User: The target is a thiopeptide-type bacteriocin biosynthesis domain-containing protein from Actinomycetes: MTPSWRQLNVRFDDWDTVEHTAVTHLGPALTEASHAGLIEAWFFTRKAEQLHPDGHGVAAQGAPRPCWRVRIQGPDEDTVSEALALLHAHLPRATPVIYEPEVHAFGGATGMALAHTLFHQDSHHILTYLNHLDTAPRRVQRKELAMLLCSRLFRAAGQDWYEQGDIWARIAQNRRPIHELPPETVHALHPALRRLMTVDTAQLARDPTSGLAVAADWFTAFDDAGTQLARLAHEGVLERGLRAVLAHHALFAFNRFGLSPASQTLLAHTAATLVFD

The starting design is a 63-residue minibinder: MTREELRKEVKKLFDILYPLFIDGDKKYSEEEKEEMFESMVEEAEENPENLVETVTASLFKMQ

Predicted structure:
Amino acid sequence: MTPSWRQLNVRFDDWDTVEHTAVTHLGPALTEASHAGLIEAWFFTRKAEQLHPDGHGVAAQGAPRPCWRVRIQGPDEDTVSEALALLHAHLPRATPVIYEPEVHAFGGATGMALAHTLFHQDSHHILTYLNHLDTAPRRVQRKELAMLLCSRLFRAAGQDWYEQGDIWARIAQNRRPIHELPPETVHALHPALRRLMTVDTAQLARDPTSGLAVAADWFTAFDDAGTQLARLAHEGVLERGLRAVLAHHALFAFNRFGLSPASQTLLAHTAATLVFD
Amino acid sequence: MTREELRKEVKKLFDILYPLFIDGDKKYSEEEKEEMFESMVEEAEENPENLVETVTASLFKMQ
Repeated sequence: MTPSWRQLNVRFDDWDTVEHTAVTHLGPALTEASHAGLIEAWFFTRKAEQLHPDGHGVAAQGAPRPCWRVRIQGPDEDTVSEALALLHAHLPRATPVIYEPEVHAFGGATGMALAHTLFHQDSHHILTYLNHLDTAPRRVQRKELAMLLCSRLFRAAGQDWYEQGDIWARIAQNRRPIHELPPETVHALHPALRRLMTVDTAQLARDPTSGLAVAADWFTAFDDAGTQLARLAHEGVLERGLRAVLAHHALFAFNRFGLSPASQTLLAHTAATLVFD
Repeated sequence: MTREELRKEVKKLFDILYPLFIDGDKKYSEEEKEEMFESMVEEAEENPENLVETVTASLFKMQ
């Protein structure tokens, strides 16, 4: 019995309003479907798509539009189909598409199942974070939080300082050519990234004045995922090297949180140079 | 350094670095970018010998 995942491509009109629209329309629709027992898990990925001029399919021409690929899992296919219908009623321009998970990239079937668990938890926390952007001051910004979560994942997976540096280097290689980054900017970020990569996030999450207390469950999700990935690697179950799988998790987490490719390269390269400096 | 010379140097750094720090599927308006720029100039006036660090730190913290 394999859990059934279905995908809905949710298209947005403007880059400037994507996150607001997701929080005000997609989030409530997912909550409603979950409360009705139609969805057991869900997650999203962010993409840019060019639509065919007649509004059908993807074309090479035209300005790219934001698209979130929303993936849902339910108890059975009829229930998931009902969930898709409910979501489509809220998002009438969304289209169902086949989901093909990157099973090998996440270390095989067991690694992929673990990844889906983390994707669900992270997606939920990201929408909660975005929902509060406009209503309360935030002490921890998107880039900082993304770094803290990924560093927690790596440490929970048993990676030492230099092993973490290798993971960051792998992430940087997957994004954009490093030589396009201004060296003085990379160096100027070293103190900030060193702090983010070394702080005790469990202690800060317990401190109600830190700004991280509301993210305690979010950090626990990454901690649990890292711990389980290390277990799978030690048991010989993971079908890909642990650091390669961790790098892929971080790439997906950065994309899910909406960090641009340039930001991802800057952060990952800076982290790697900081470690191997 | 005059204030006008400082603004010119901050502008050069801002134009180079700004694209590296934009996240969240958001495009800022020209007015919003001008507000960010003016805030950076004010911060740079307090510490004009560390412009790269000032502009970098400010952009790192923006949404």

Where do they meet?

Advisor: Binder Phe21 in helix 1 and Phe60 in helix 3 settle around target Lys143 and nearby leucines. The loop after helix 1 follows target residues 258–263, with binder Asp23 and Asp25 forming salt bridges to target Lys143 and Arg46, respectively. Every structure and binding outcome here is computed, not measured.

User: With that as the baseline, what does Leu20→Phe/Asp25→Ala/Phe60→His do?

Advisor: Predicted binding is much weaker, with no reliable pose. Alanine cannot keep the salt bridge to target Arg46, and histidine brings polarity to a position facing target Leu189, Leu193 and Leu196. Either could matter, as could the bulkier Phe20.

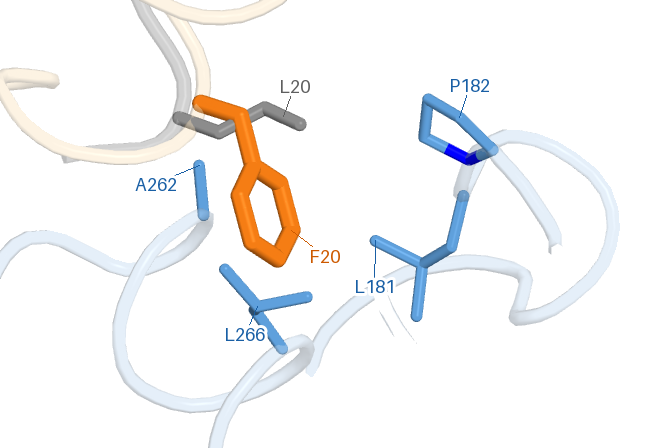
Leu20→Phe overlaid on the baseline pose near target Pro182 and Leu266, with the old side chain gray, the new one orange and target residues blue. Throughout, dashed lines are the polar contacts of just the one model drawn; the text goes by what most predictions agree on, which may be fewer bonds.

User: What about Phe21→Tyr/Phe60→Leu/Lys61→Met?

Advisor: This step is expected to hurt greatly. Phe21 rests against target Lys143, Thr185 and Leu266, where an added hydroxyl may fit poorly. Without a dependable pose, its effect cannot be separated from the other replacements.

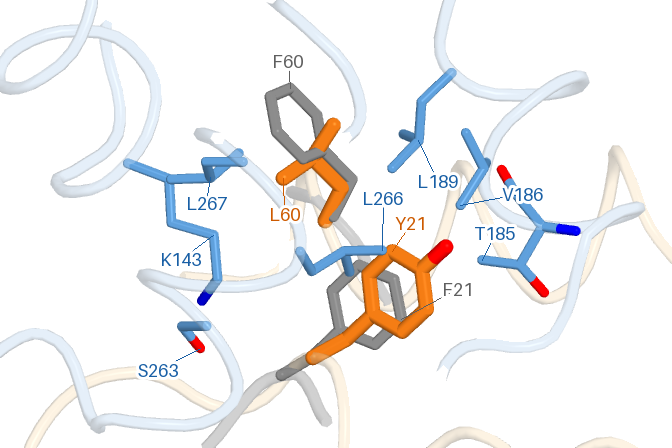
Phe60→Leu and Phe21→Tyr on the baseline pose, near target Lys143, Leu189 and Leu266.

User: And Gly24→Lys/Asp25→Tyr/Glu53→Arg?

Advisor: It is predicted to be strongly deleterious, and the binder's placement becomes uncertain. Gly24 hydrogen-bonds to target Gly258, backbone to backbone. Adding a positive charge there while removing the neighboring acid may disfavor the approach to target Arg46.

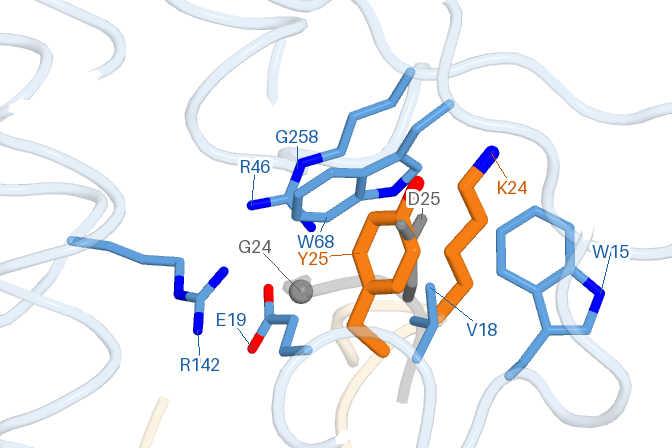
Asp25→Tyr and Gly24→Lys with target Trp15, Arg46 and Gly258.

User: How does Asp25→Ser/Phe60→His/Gln63→Leu fare?

Advisor: Predicted binding is far weaker, and no convincing complex emerges. Serine lacks the charge that pairs with target Arg46, histidine is less hydrophobic than phenylalanine, and leucine's side chain cannot hydrogen-bond to target Gln141. All could contribute.

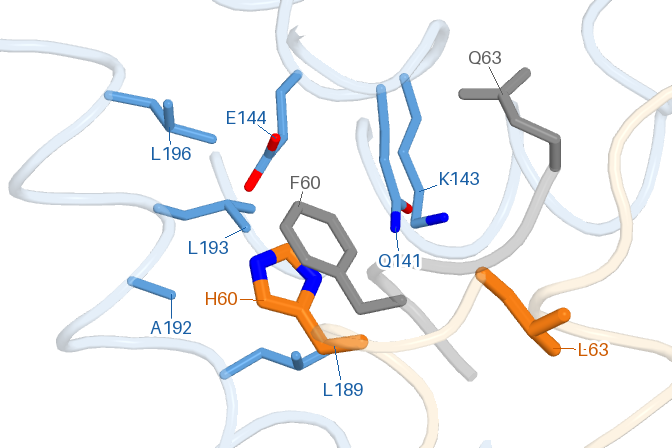
Phe60→His and Gln63→Leu with target Gln141, Lys143 and Leu189.

User: What happens with Leu20→Ile/Phe21→Tyr/Gln63→Asn?

Advisor: These are expected to hurt badly, leaving the pose unresolved. Leu20 lies against target Pro182 while its backbone bonds to target Ser263. Branching nearer that backbone, or enlarging Phe21, might disturb a close fit despite the similar chemistry.

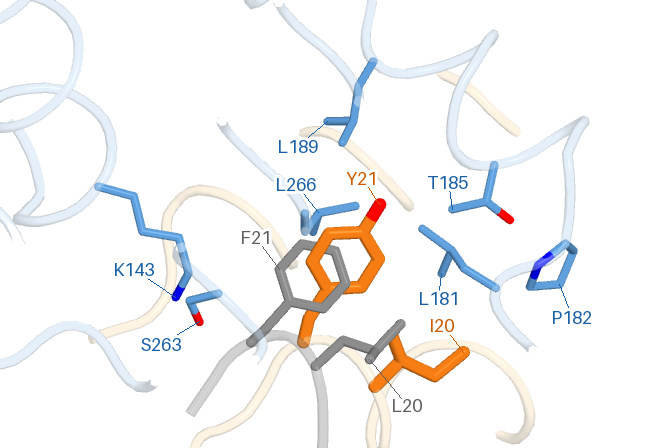
Phe21→Tyr and Leu20→Ile with target Pro182, Thr185 and Ser263.

User: And Ile16→Arg alone?

Advisor: Predicted binding is much stronger. Ile16, in helix 1, only grazes target Pro182. Arginine lies against that proline and forms a salt bridge with target Glu184, so its reach and charge probably both help. This becomes the baseline.

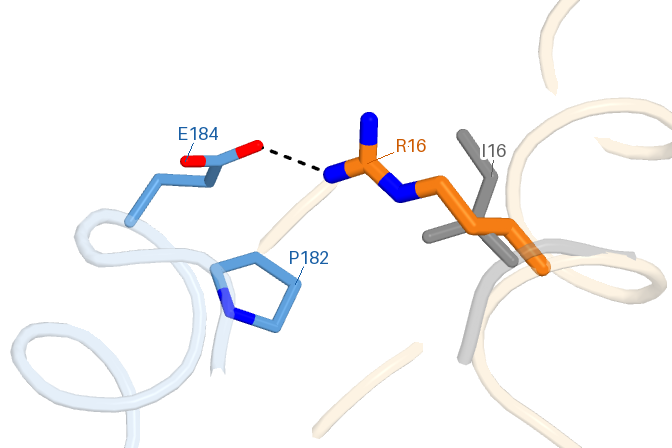
Ile16→Arg with target Pro182 and Glu184.

User: What does Glu42→Asp/Thr56→Ser/Gln63→Asn do?

Advisor: It is predicted to be deleterious. Ser56 hydrogen-bonds to target Thr185 but gives up packing against target Ala188 and Leu189, while the shorter Asn63 loses the bond to target Gln141. Those losses may outweigh the gain. Position 42 makes no consistent contact either way.

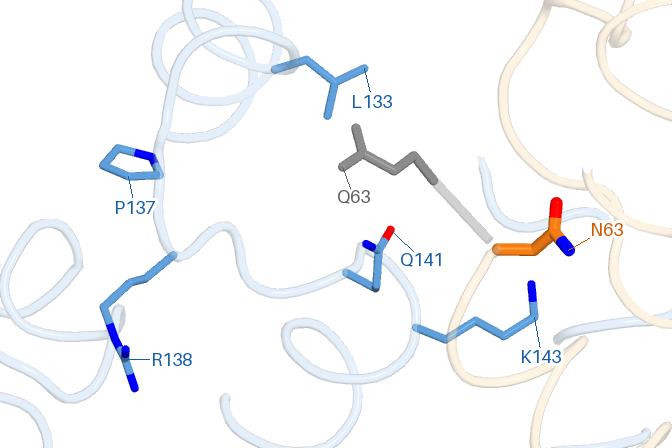
Gln63→Asn with target Leu133 and Gln141.

User: How about Leu20→Lys/Asp23→Ser/Asp25→Lys?

Advisor: Expected binding is far weaker, with no trustworthy pose. The acids that pair with target Lys143 and Arg46 both disappear, and the added lysines may be repelled by that positive surface.

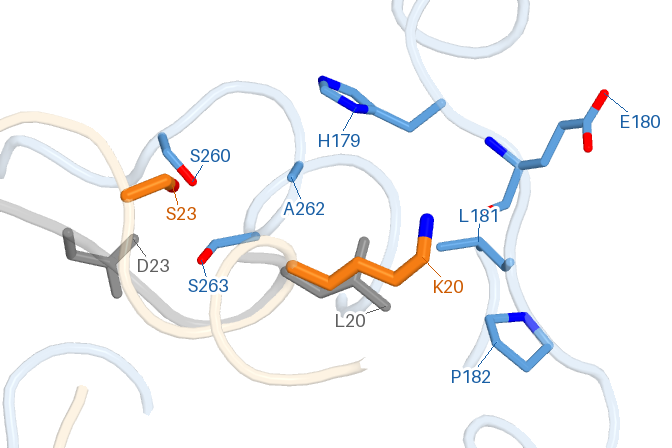
Leu20→Lys and Asp23→Ser on the baseline pose, near target Pro182, Ser260 and Ser263.

User: And Gln63→Asp?

Advisor: This replacement is expected to hurt. Aspartate gains a salt bridge to target Arg142 and a hydrogen bond to target Tyr129, but abandons target Leu133 and Gln141. Binder Phe21 also loses its packing against target Leu189. The new bonds apparently do not compensate.

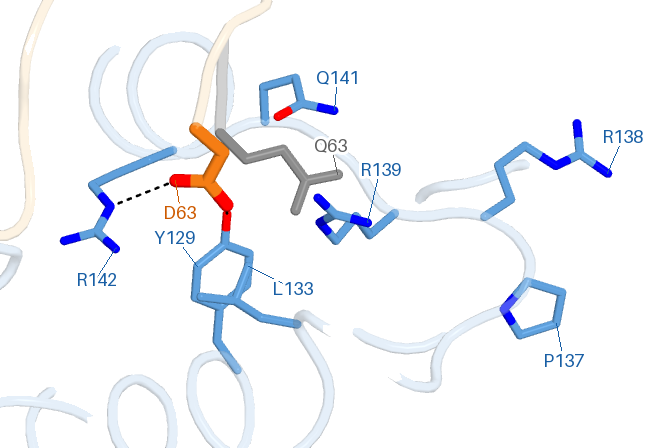
Gln63→Asp with target Tyr129, Gln141 and Arg142.

User: What comes of Asp23→Glu/Thr56→Asp/Phe60→Met?

Advisor: The combination is predicted to be highly deleterious, with no secure placement. Asp23 hydrogen-bonds to target Ser260 and Ser263, a network that a longer acid might strain. Asp56 also puts charge where threonine meets the nonpolar target Ala188 and Leu189.

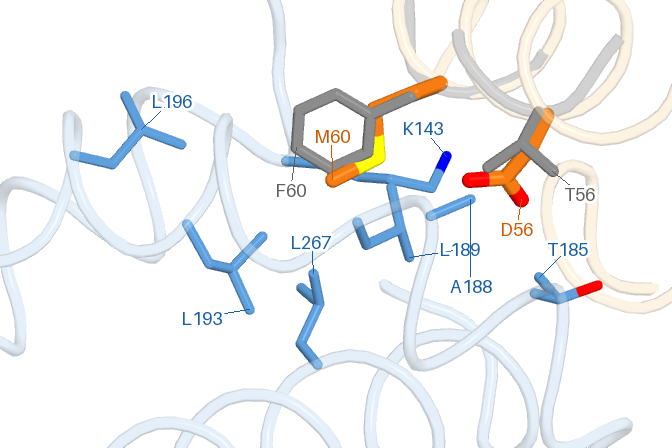
Phe60→Met and Thr56→Asp on the baseline pose, near target Ala188, Leu189 and Leu193.

User: And Phe21→His/Asp23→Phe/Gly24→Arg?

Advisor: Predicted binding drops sharply, and the pose is uncertain. Phe23 cannot reproduce aspartate's salt bridge or side-chain hydrogen bonds. His21 may also pack less well against target Leu266, and Arg24 adds positive charge near a basic region.

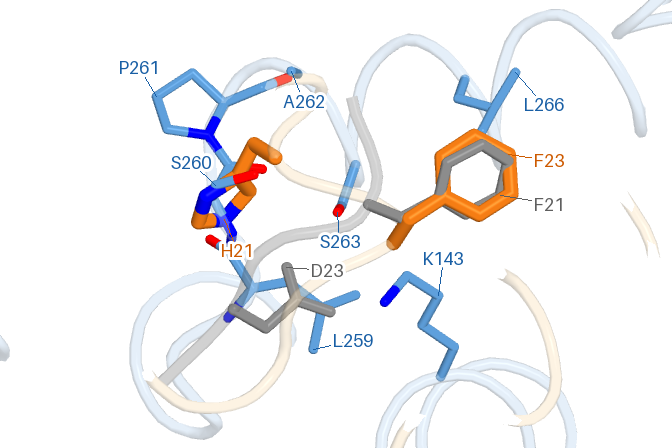
Asp23→Phe and Phe21→His on the baseline pose, near target Lys143, Ser260 and Leu266.

User: What about Pro48→Tyr?

Advisor: It is expected to hurt. Neither residue consistently touches the target, so contacts do not explain this. Proline may help shape the loop before helix 3.

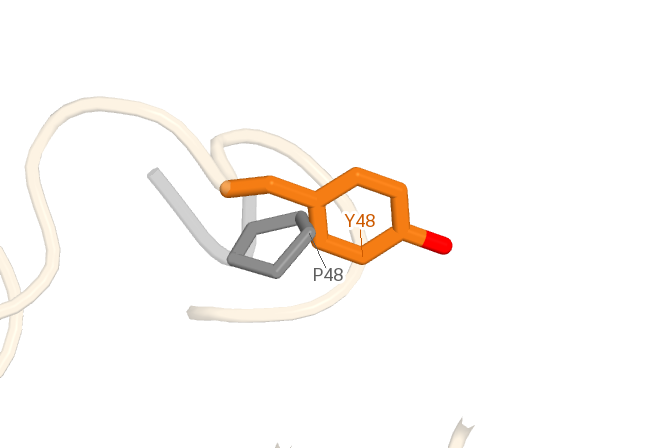
Pro48→Tyr, with no target residue near enough to draw.

User: How does Asp25→Gly/Thr56→Ile/Ala57→Leu fare?

Advisor: This step is predicted to be beneficial. Ile56 keeps the packing against target Ala188 and Leu189 and extends it to Thr185, while Leu57 brushes target Leu189 and Ala192. Gly25 loses the salt bridge to target Arg46 but retains a backbone bond to target Asp16, which binder Lys27 now leans on.

Binder Leu17 and Phe21 lose some packing. A more hydrophobic helix 3 or a more flexible loop may outweigh the losses, though no replacement is isolated. All three join Arg16 in the baseline.

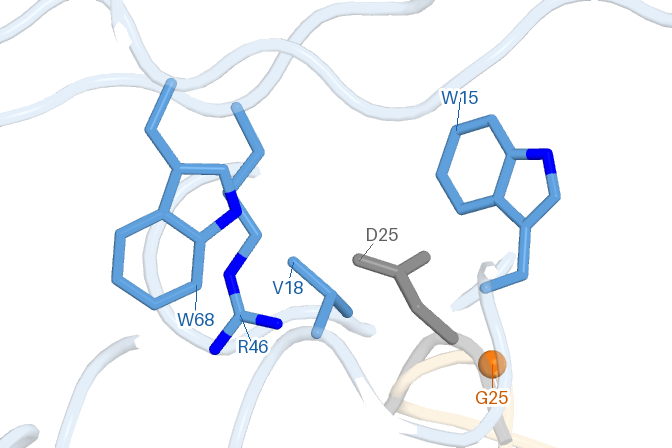
Asp25→Gly with target Trp15, Val18 and Arg46.

User: And Leu17→Asn/Gly24→Ala/Phe60→Leu?

Advisor: Together they are expected to help. Where Leu17 only skims target Thr185, Asn17 packs against it and hydrogen-bonds to it. Ala24 preserves the backbone bond to target Gly258. Leu60 still meets target Lys143, Glu144 and Leu189, but no longer reaches Leu193, Leu196 or Leu267.

Binder Arg16 loses its salt bridge, and Lys27 trades packing for a backbone hydrogen bond to target Asp16. The new polar contacts may offset the smaller hydrophobic footprint. All three replacements enter the baseline.

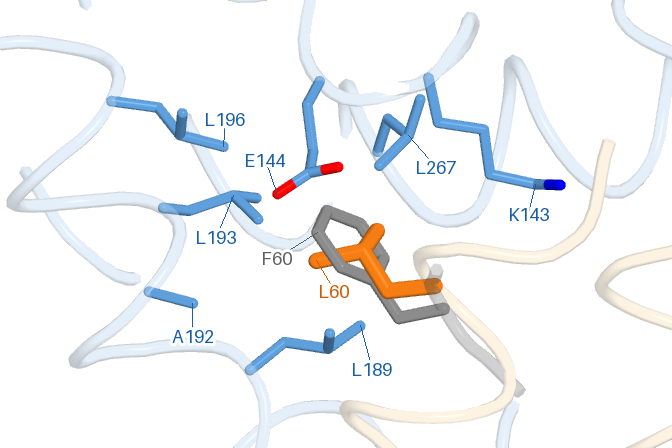
Phe60→Leu with target Lys143, Leu189, Leu193 and Leu196.

User: What does Leu13→Glu do?

Advisor: Predicted binding is much weaker, and the binder adopts a different pose. Leu13 has only a glancing contact with target Glu184, and Glu13 has no lasting partner on the target. Repulsion between the acids or destabilization of helix 1 is possible, but the contacts do not settle it.

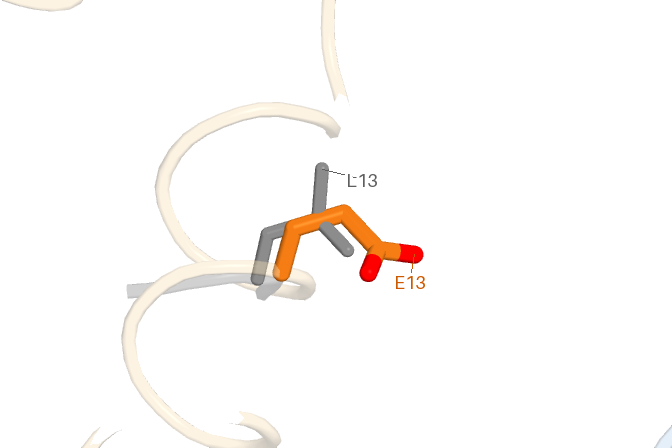
Leu13→Glu with the old binder overlaid on the new pose and no target residue near enough to draw.

User: And Asp23→Tyr/Gly25→Leu/Lys61→His?

Advisor: This is predicted to be severely deleterious, without a reliable pose. Tyrosine removes the acid linking target Lys143, Ser260 and Ser263. Histidine is unlikely to maintain Lys61's salt bridge to target Glu144, and Leu25 may restrict the loop.

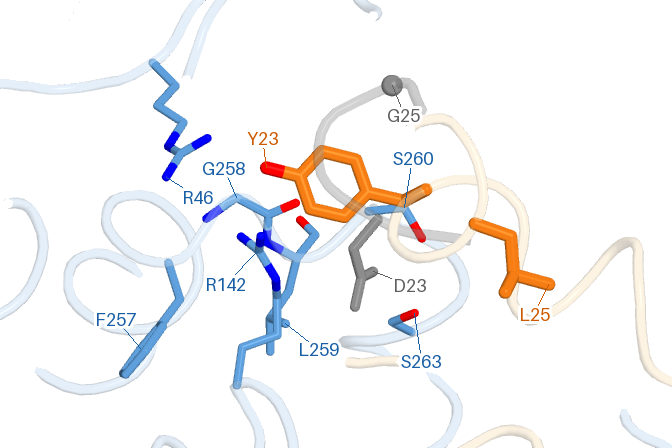
Asp23→Tyr and Gly25→Leu on the baseline pose, near target Arg46, Arg142 and Ser260.

User: What about Asn17→Leu/Lys26→Arg/Leu60→Phe?

Advisor: Predicted binding is weaker. Phe60 regains target Leu193, Leu196 and Leu267, but Leu17 loses the hydrogen bond to target Thr185, and Arg26 lacks lysine's salt bridge to target Glu19. Lys61's salt bridge and the packing against target Pro182 also go. The larger ring seems insufficient to make up for these losses.

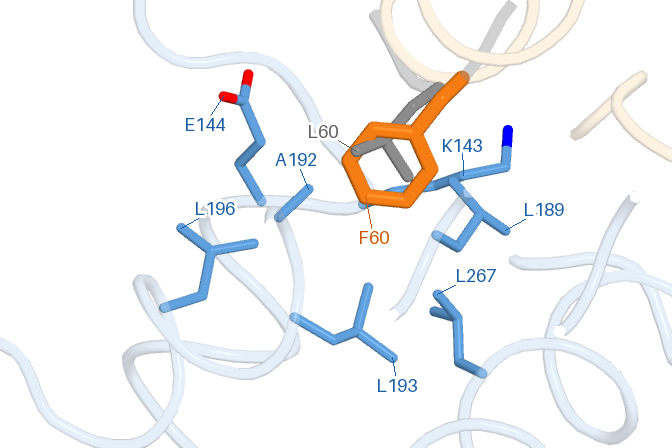
Leu60→Phe with target Leu189, Leu193, Leu196 and Leu267.

User: Which design comes out best overall?

Advisor: The one carrying Ile16→Arg/Leu17→Asn/Gly24→Ala/Asp25→Gly/Thr56→Ile/Ala57→Leu/Phe60→Leu. Its interface is confidently modelled, and its predicted binding is much stronger than the starting design's.

Its sequence is: MTREELRKEVKKLFDRNYPLFIDAGKKYSEEEKEEMFESMVEEAEENPENLVETVILSLLKMQ

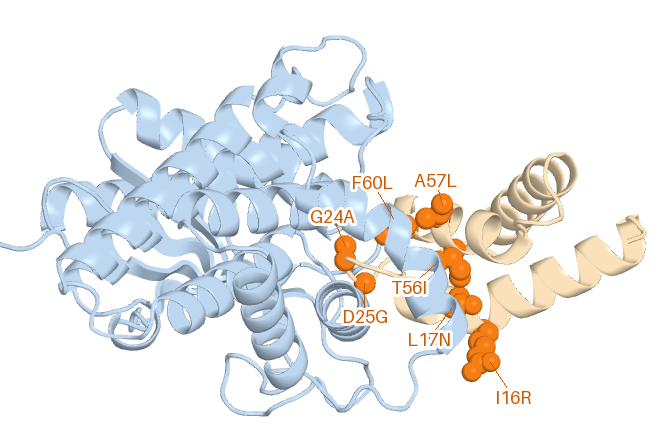
The final complex, with the target pale blue, the binder pale orange and side chains that differ from the start as orange spheres.

User: What does this target want from a binder?

Advisor: The predictions favor a short acid at binder position 23, linking target Lys143, Ser260 and Ser263, with small residues at 24 and 25 and the loop's backbone bonds intact. On helix 1, they favor hydrophobic Leu20 and Phe21, arginine at 16 beside target Pro182, and a hydrogen-bonding side chain at 17 for target Thr185. On helix 3, they favor nonpolar residues at 56 and 60 around target Leu189, with leucine sufficient at 60. Binder Lys26 and Lys61 complement target Glu19 and Glu144.

They disfavor glutamate at 13, tyrosine at 48 and aspartate at 63, each on its own. Every combination that replaces Leu20, Phe21 or Asp23, or puts a large residue at 24 or 25, also has much weaker predicted binding, so these are best avoided, although their individual effects remain unresolved.